Substitutions in a minibinder against a DUF4810 domain-containing protein

The target, a DUF4810 domain-containing protein from uncultured Duncaniella sp.: MKHLTTKIVAVSCLVFLTASCMPTTKTLYSWGDYEKASYEYTKDPSDKNTQKLHKCFDQMESKQKGTRKTVPPGICAEKAYLLVKQGKTDEALAMLDKEIKLYPESKPFIEKIKKQITQ

The starting minibinder, 79 residues long: MRDILRKLRRRDSYPSAELYSKIVLVLLAVRFGVVDPEVIDQIEEAADEIERVYPDNEDLRELARELREFAEELRRELA

The predicted pose of the binder on its target:
Amino acid sequence: MKHLTTKIVAVSCLVFLTASCMPTTKTLYSWGDYEKASYEYTKDPSDKNTQKLHKCFDQMESKQKGTRKTVPPGICAEKAYLLVKQGKTDEALAMLDKEIKLYPESKPFIEKIKKQITQ
Amino acid sequence: MRDILRKLRRRDSYPSAELYSKIVLVLLAVRFGVVDPEVIDQIEEAADEIERVYPDNEDLRELARELREFAEELRRELA
Repeated sequence: MKHLTTKIVAVSCLVFLTASCMPTTKTLYSWGDYEKASYEYTKDPSDKNTQKLHKCFDQMESKQKGTRKTVPPGICAEKAYLLVKQGKTDEALAMLDKEIKLYPESKPFIEKIKKQITQ
Repeated sequence: MRDILRKLRRRDSYPSAELYSKIVLVLLAVRFGVVDPEVIDQIEEAADEIERVYPDNEDLRELARELREFAEELRRELA
């Protein structure tokens, strides 16, 4: 459909032609270097790449620049995953609780995750 | 399933924030090893909701198709 091709390119032009699906000049969330850091960690989970990914999560938590002014949904849970892999279960549980606080709709899934990592 | 979550964050279009959050969290539950019929049903329900709410968004319809393919894969593994 025209949104597949035109939303990549014609942000401003589509406003005057259709019921607008104009991308804002500012996204809901700022991701920083998340895609690169996550990809590098997936390819090579070295200590270096683990720390780069942690720094990326920390920046999304503390310096969020998106219009919602909060960490994107799922990022606290992803940080918890990384913490579990590092053997830091108590810190992972705290991050999972933060995910529920920020996104209450996550609670059913997070409670299942908490059961999984404490068994 | 390693790439659906990362691809979701790179898409040109997103569903509503609540639906997006739900999709992310159900996929993360699977990454943690939480795979049961309820989780699989939630993946399919999310795909159905995308198509219902965004029927003309080809990017989101592709996401829905990917979610259904993943749910199908999980059902085969669970059986």

The site combines a largely hydrophobic surface, including target A80, Y81, F109, I113 and I117, with the charged residues E35, E78, E105 and K112. The binder lays helix 2 along this surface, while arginines in helix 1 pair with target E35 and E78, and binder D36 and E38 pair with target K112. All structures and binding changes here are computed predictions, not laboratory measurements.

Candidate 1. Problem: What do A17V and L28M, both in helix 2, do to the starting design? Solution: Predicted affinity is higher. Binder V17 rests against target R68, which the alanine only grazes, and M28 keeps contact with target E78 while exchanging G74 for A77. Either substitution could improve the fit, and both are carried forward in the running best.

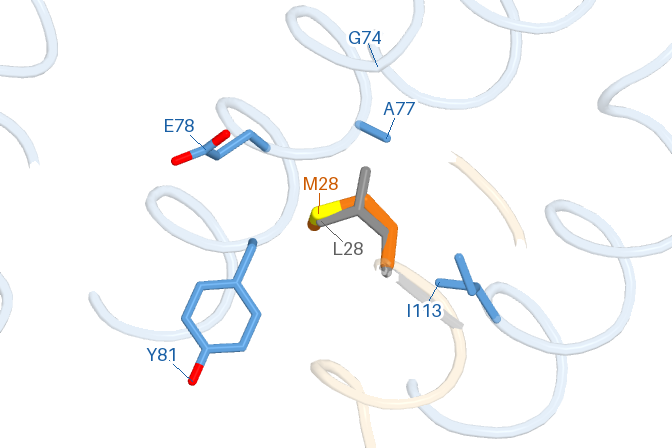
L28M is shown with the old side chain in gray, the new one in orange, and target residues including G74, A77 and E78 in blue. The close-ups each come from a single predicted structure, whose polar contacts are dashed; the text follows the consensus of the predictions, so the two can differ.

Candidate 2. Problem: How does the running best fare with F32M in helix 2 and Q42E in helix 3? Solution: This is a much poorer predicted binder. Binder F32 lies against target A80, Y81, I113 and I117, whereas methionine gives up A80 and I117 for A77 and E78. Binder residue 42 meets target F109 either way. Losing the ring is the likelier cause, though the added charge may also matter.

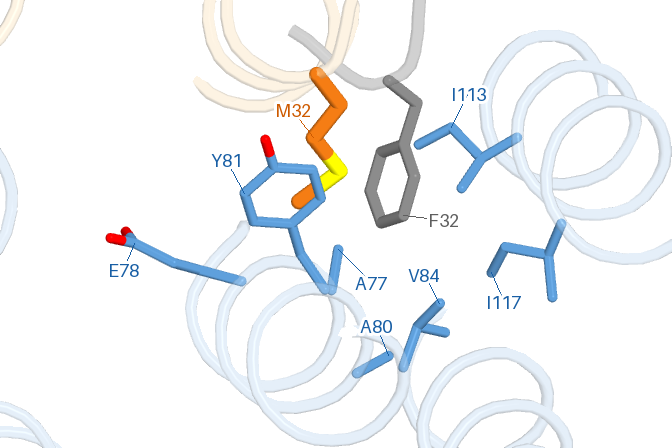
F32M is shown among target A77, E78, A80, Y81, I113 and I117.

Candidate 3. Problem: What happens with F32D alone? Solution: It is predicted to be severely damaging. The binder can no longer be placed reliably, so the aspartate's contacts are unknown. A short, charged side chain is presumably a poor replacement for a ring nestled against target A80, Y81, I113 and I117, since burying a charge costs it its surrounding water.

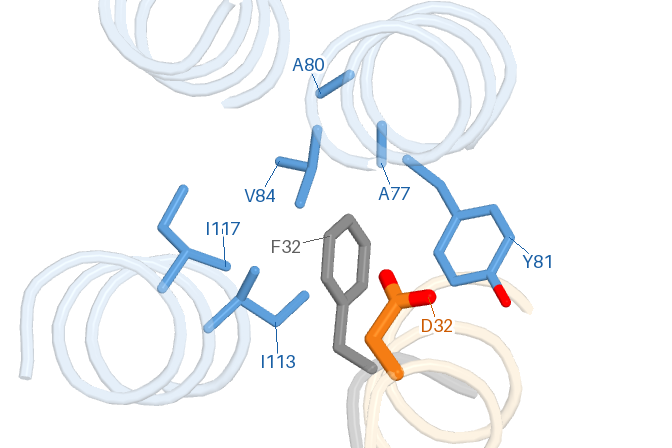
F32D is laid onto the earlier design's pose, beside target A80, Y81, I113 and I117.

Candidate 4. Problem: What follows from R9A in helix 1 together with V17D in helix 2? Solution: Predicted affinity is far lower. Binder A9 still touches target W31 and Y34, but lacks the arginine's hydrogen bonds to them and its salt bridge to E78. Binder D17 adds a salt bridge to the existing contact with target R68. The two effects cannot be separated, but a new charge pair evidently guarantees no gain.

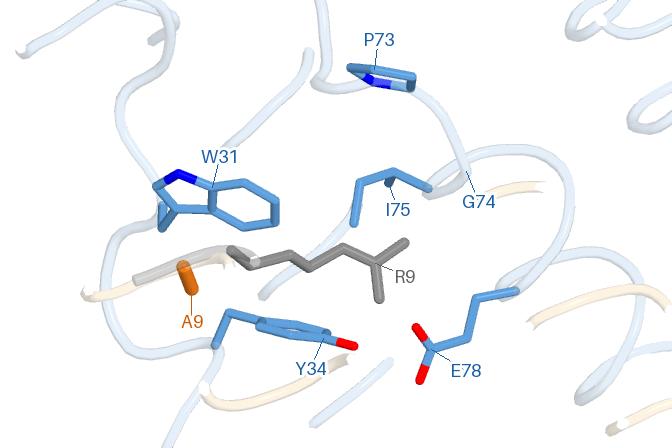
R9A is shown with target W31, Y34, P73 and E78.

Candidate 5. Problem: What is the effect of V34L, in the loop after helix 2? Solution: It is computed to be strongly unfavorable. Valine touches target K112 and Q116, while leucine keeps only K112. Binder K22 and L25 also lose target F109, although the backbone of binder F32 gains a hydrogen bond to Q116. The longer side chain may disturb how the neighboring helix sits.

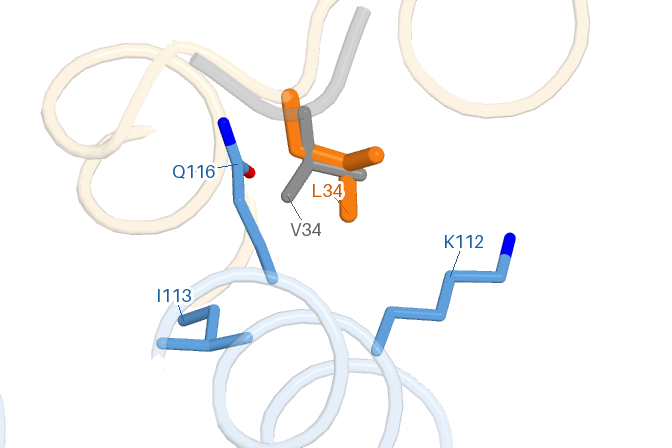
V34L is shown beside target K112, I113 and Q116.

Candidate 6. Problem: How does helix 2 respond to S21R and A29Y? Solution: The candidate is a far poorer predicted binder. In the running best, S21 touches target P73 and hydrogen bonds to E105, and binder A29 sits against target I113. No dependable arrangement emerges for the new complex. Crowding is plausible, since both substitutions put large side chains where small ones face the target.

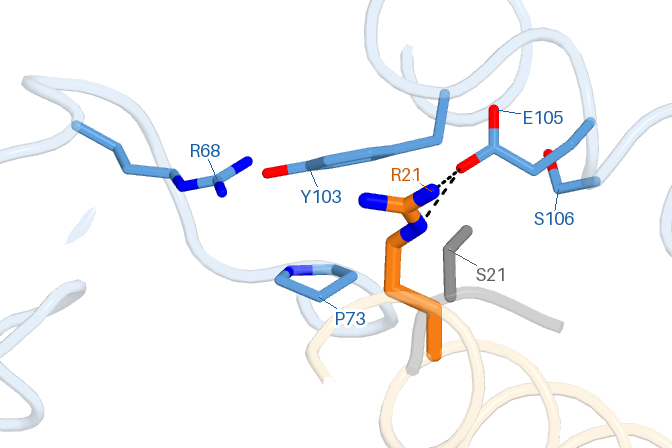
S21R is shown with target P73, Y103, E105 and S106.

Candidate 7. Problem: What comes of Y20R in helix 2 with V34W in the following loop? Solution: The pair is predicted to be highly damaging. Beforehand, binder Y20 meets target P73, and binder V34 meets target K112 and Q116. Afterward, the placement is too uncertain to interpret. Excess bulk at position 34 would agree with candidate 5, but losing the ring against proline could also contribute.

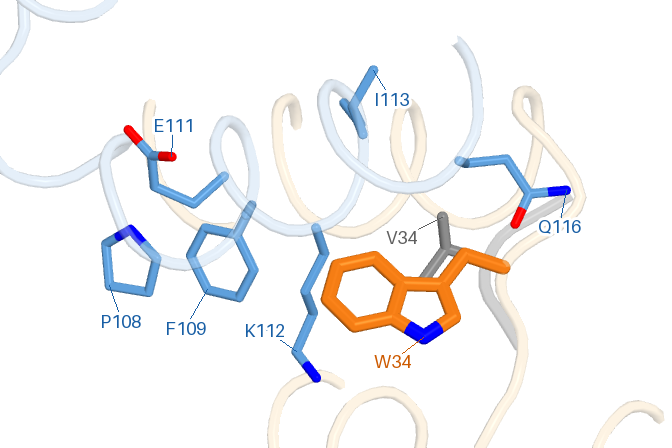
V34W is overlaid on the earlier design's pose, near target F109, K112, I113 and Q116.

Candidate 8. Problem: What does A29W in helix 2 do by itself? Solution: Predicted affinity is lower. Where alanine touches only target I113, tryptophan also reaches F109 and K112 and hydrogen bonds to the F109 backbone. However, binder V34 and V39 lose their contacts with target K112. The large ring seems to make its contacts at its neighbors' expense.

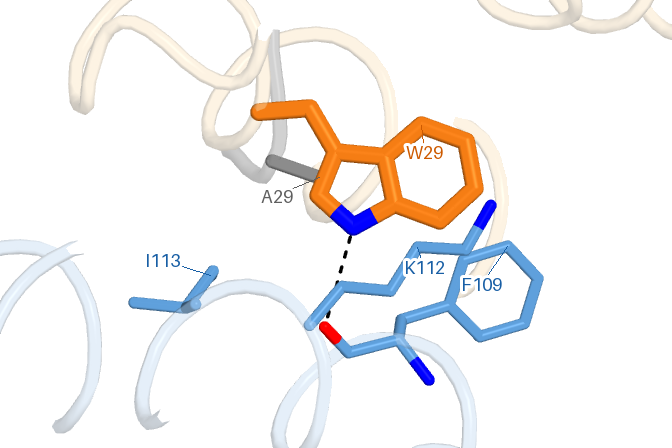
A29W is shown against target F109, K112 and I113.

Candidate 9. Problem: How does L25A, in the middle of helix 2, change the design? Solution: It yields a much better predicted binder and becomes the running best. Leucine contacts target E99, S106, F109 and I110, and alanine retains just S106 and F109. Elsewhere, binder Y14 and Y20 gain target Y29, and binder R10 moves its packing from target E35 to W31. Less bulk here may let the binder settle against those aromatic residues.

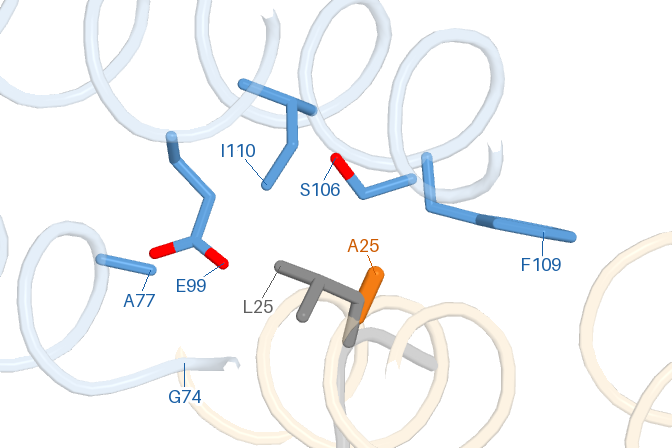
L25A is shown with target E99, S106, F109 and I110.

Candidate 10. Problem: What about Y14N, in the loop before helix 2, combined with A29G? Solution: The combination is computed to be unfavorable. Binder Y14 lies against target L28 and Y29, but asparagine finds no lasting partner. Binder G29 only brushes target I113, and the binder shifts position. Either loss could matter, as could glycine's tendency to weaken a helix.

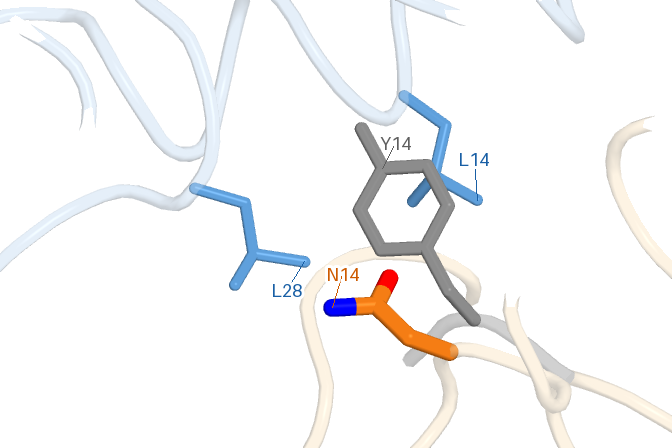
Y14N is shown with target L14 and L28, with the old binder laid onto the new pose.

Candidate 11. Problem: What if the loop takes Y14H and helix 2 takes K22I? Solution: The pair is predicted to be tolerated, with about the same result, and the running best stays. Binder H14 gives up target L28 and Y29, while residue 22 moves from target F109 to E105. The tyrosine's contacts may be dispensable, or new ones, such as binder L5 against target E78, may compensate.

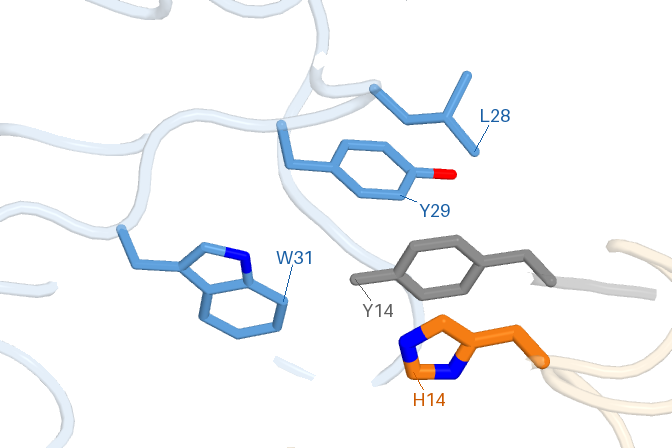
Y14H is shown near target L28, Y29 and W31.

Candidate 12. Problem: How do R9M in helix 1 and S21M in helix 2 fare together? Solution: Predicted affinity is much lower. Binder M9 keeps target W31 and Y34 and adds E35, but loses the salt bridge to E78 and the hydrogen bond to the P73 backbone. Binder M21 packs against target E105 as well as P73 and Y103. The binder shifts, possibly because of bulk at position 21, though neither substitution is tested alone.

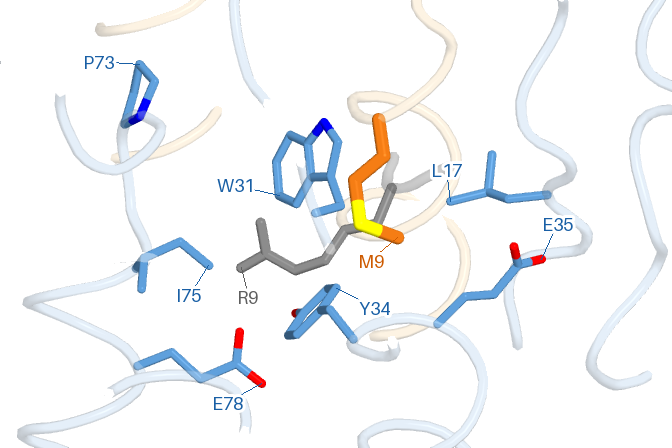
R9M is shown with target W31, Y34, E35, P73 and E78.

Candidate 13. Problem: What results from F32T and V34G, around the end of helix 2? Solution: They are computed to be very unfavorable. Binder T32 keeps target Y81 and I113 and hydrogen bonds to Q116, but no longer reaches A80 or I117. Binder G34 lets go of target K112 and Q116. A new hydrogen bond apparently cannot replace so much nonpolar packing.

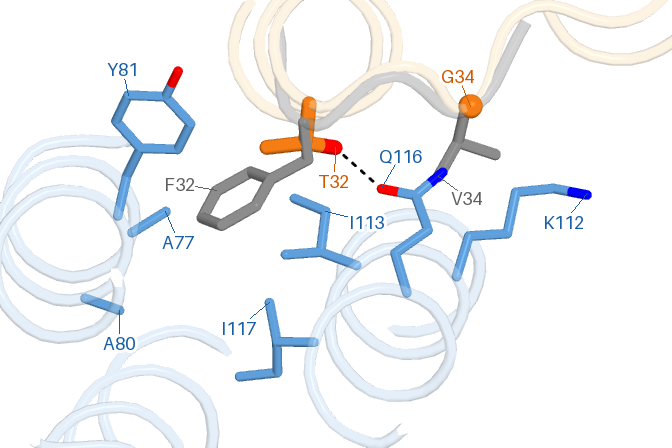
F32T and V34G are shown with target A80, Y81, K112, I113, Q116 and I117.

Candidate 14. Problem: What do the adjacent helix 2 substitutions R31Y and F32I produce? Solution: The result is a far poorer predicted binder. Binder Y31 stays against target Y81 but cannot form the arginine's salt bridge to E78. Binder I32 touches target Y81 and I113 and misses A80 and I117. Hydrophobic character alone may be insufficient at position 32, although the lost charge pair could share the blame.

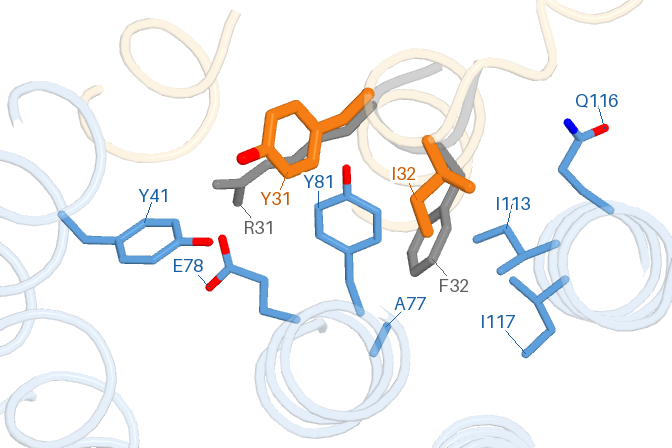
R31Y and F32I are shown with target E78, Y81, I113 and I117.

Candidate 15. Problem: Where do V24I and R31A, also in helix 2, leave the design? Solution: Its predicted affinity is lower. Binder residue 24 only skims target P73 and G74 in either form. Binder A31 loses the salt bridge to target E78 and most of the contact with Y81, and the binder changes position. This points to the arginine's loss as the cause, without proving it.

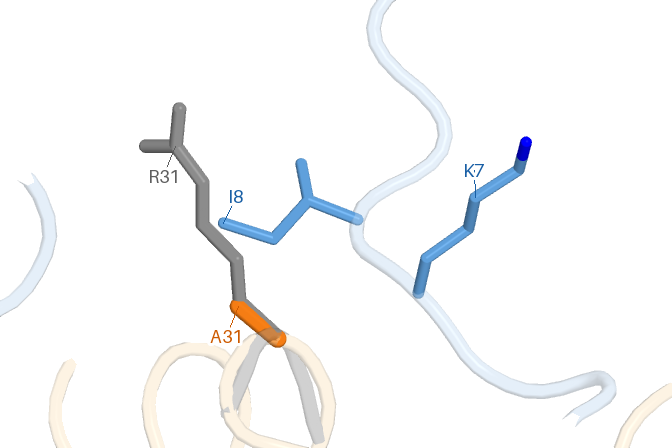
R31A is shown with target K7 and I8, with the old binder laid onto the new pose.

Candidate 16. Problem: What does D36E do in the loop before helix 3? Solution: Predicted affinity is essentially unchanged, and the substitution is not kept. Both acids form a salt bridge with target K112, and binder V24 gains contact with target G74. Charge appears to matter more than side-chain length at position 36.

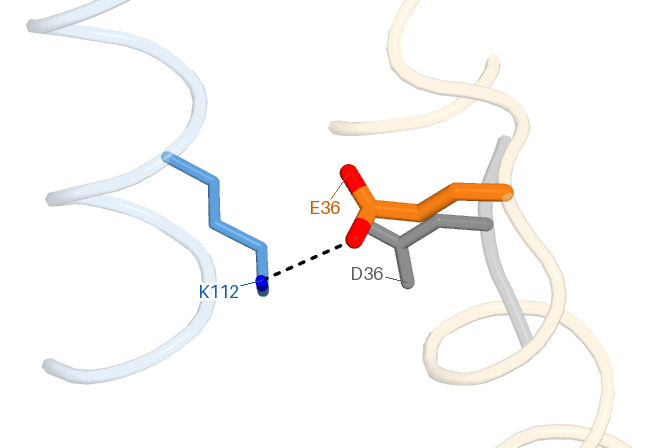
D36E is shown beside target K112.

Candidate 17. Problem: What happens when D36E is joined by R9E in helix 1? Solution: The pair is predicted to be advantageous, and both are kept. Binder E36 still pairs with target K112. Binder E9 retains target W31, gives up Y34, P73 and E78, and hydrogen bonds to the backbone of target E35, despite their like charges. Binder R6 and L8 gain target S38 and W31, respectively. Since D36E alone changes little, R9E probably drives the gain, perhaps by letting helix 1 pack differently.

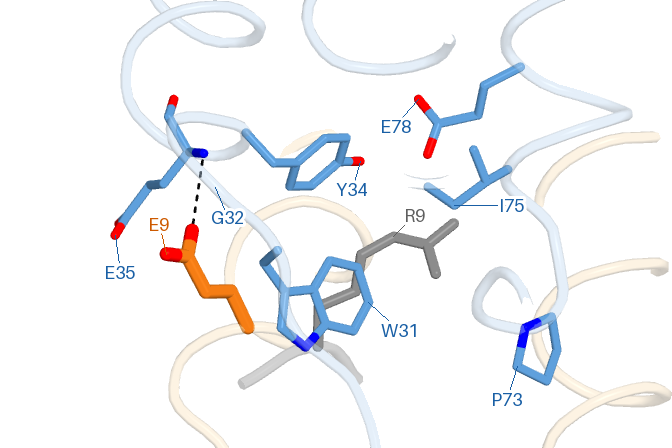
R9E is shown with target W31, Y34, E35, P73 and E78.

The overall best is candidate 17, a far better predicted binder than the start, carrying R9E, A17V, L25A, L28M and D36E: MRDILRKLERRDSYPSVELYSKIVAVLMAVRFGVVEPEVIDQIEEAADEIERVYPDNEDLRELARELREFAEELRRELA

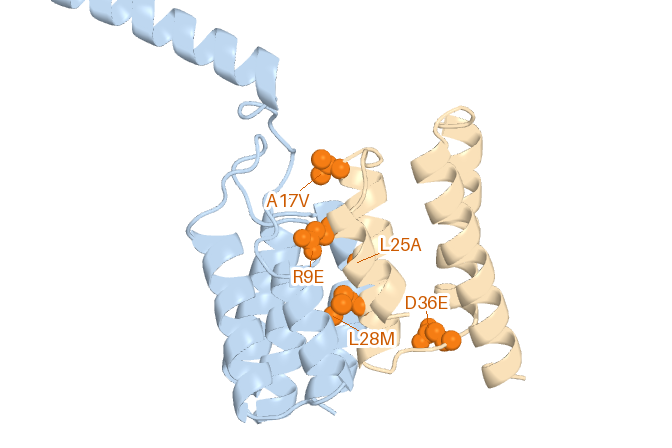
The final complex is shown with the target in pale blue, the binder in pale orange, and side chains that differ from the start as orange spheres.

Against this target, the predictions favor an interface carried by helix 2, with side chains matched to the available space. Binder position 32 favors phenylalanine, which spans target A80, Y81, I113 and I117. Every candidate that replaces it has much lower predicted affinity, although only aspartate is tested alone. Alanine is preferred to leucine at binder position 25, facing target S106 and F109, and to tryptophan at position 29, facing target I113. Valine suits binder position 34, and paired substitutions suggest keeping the small serine at 21.

Around this core, the predictions favor designs that retain binder R31 opposite target E78, and accept either acid at binder position 36 opposite target K112. In helix 1, they favor glutamate at position 9, alongside packing on target W31, even at the cost of a salt bridge. They argue against adding bulk at binder positions 25, 29 and 34, against removing the ring at 32, and against judging a substitution only by the contacts its own side chain gains.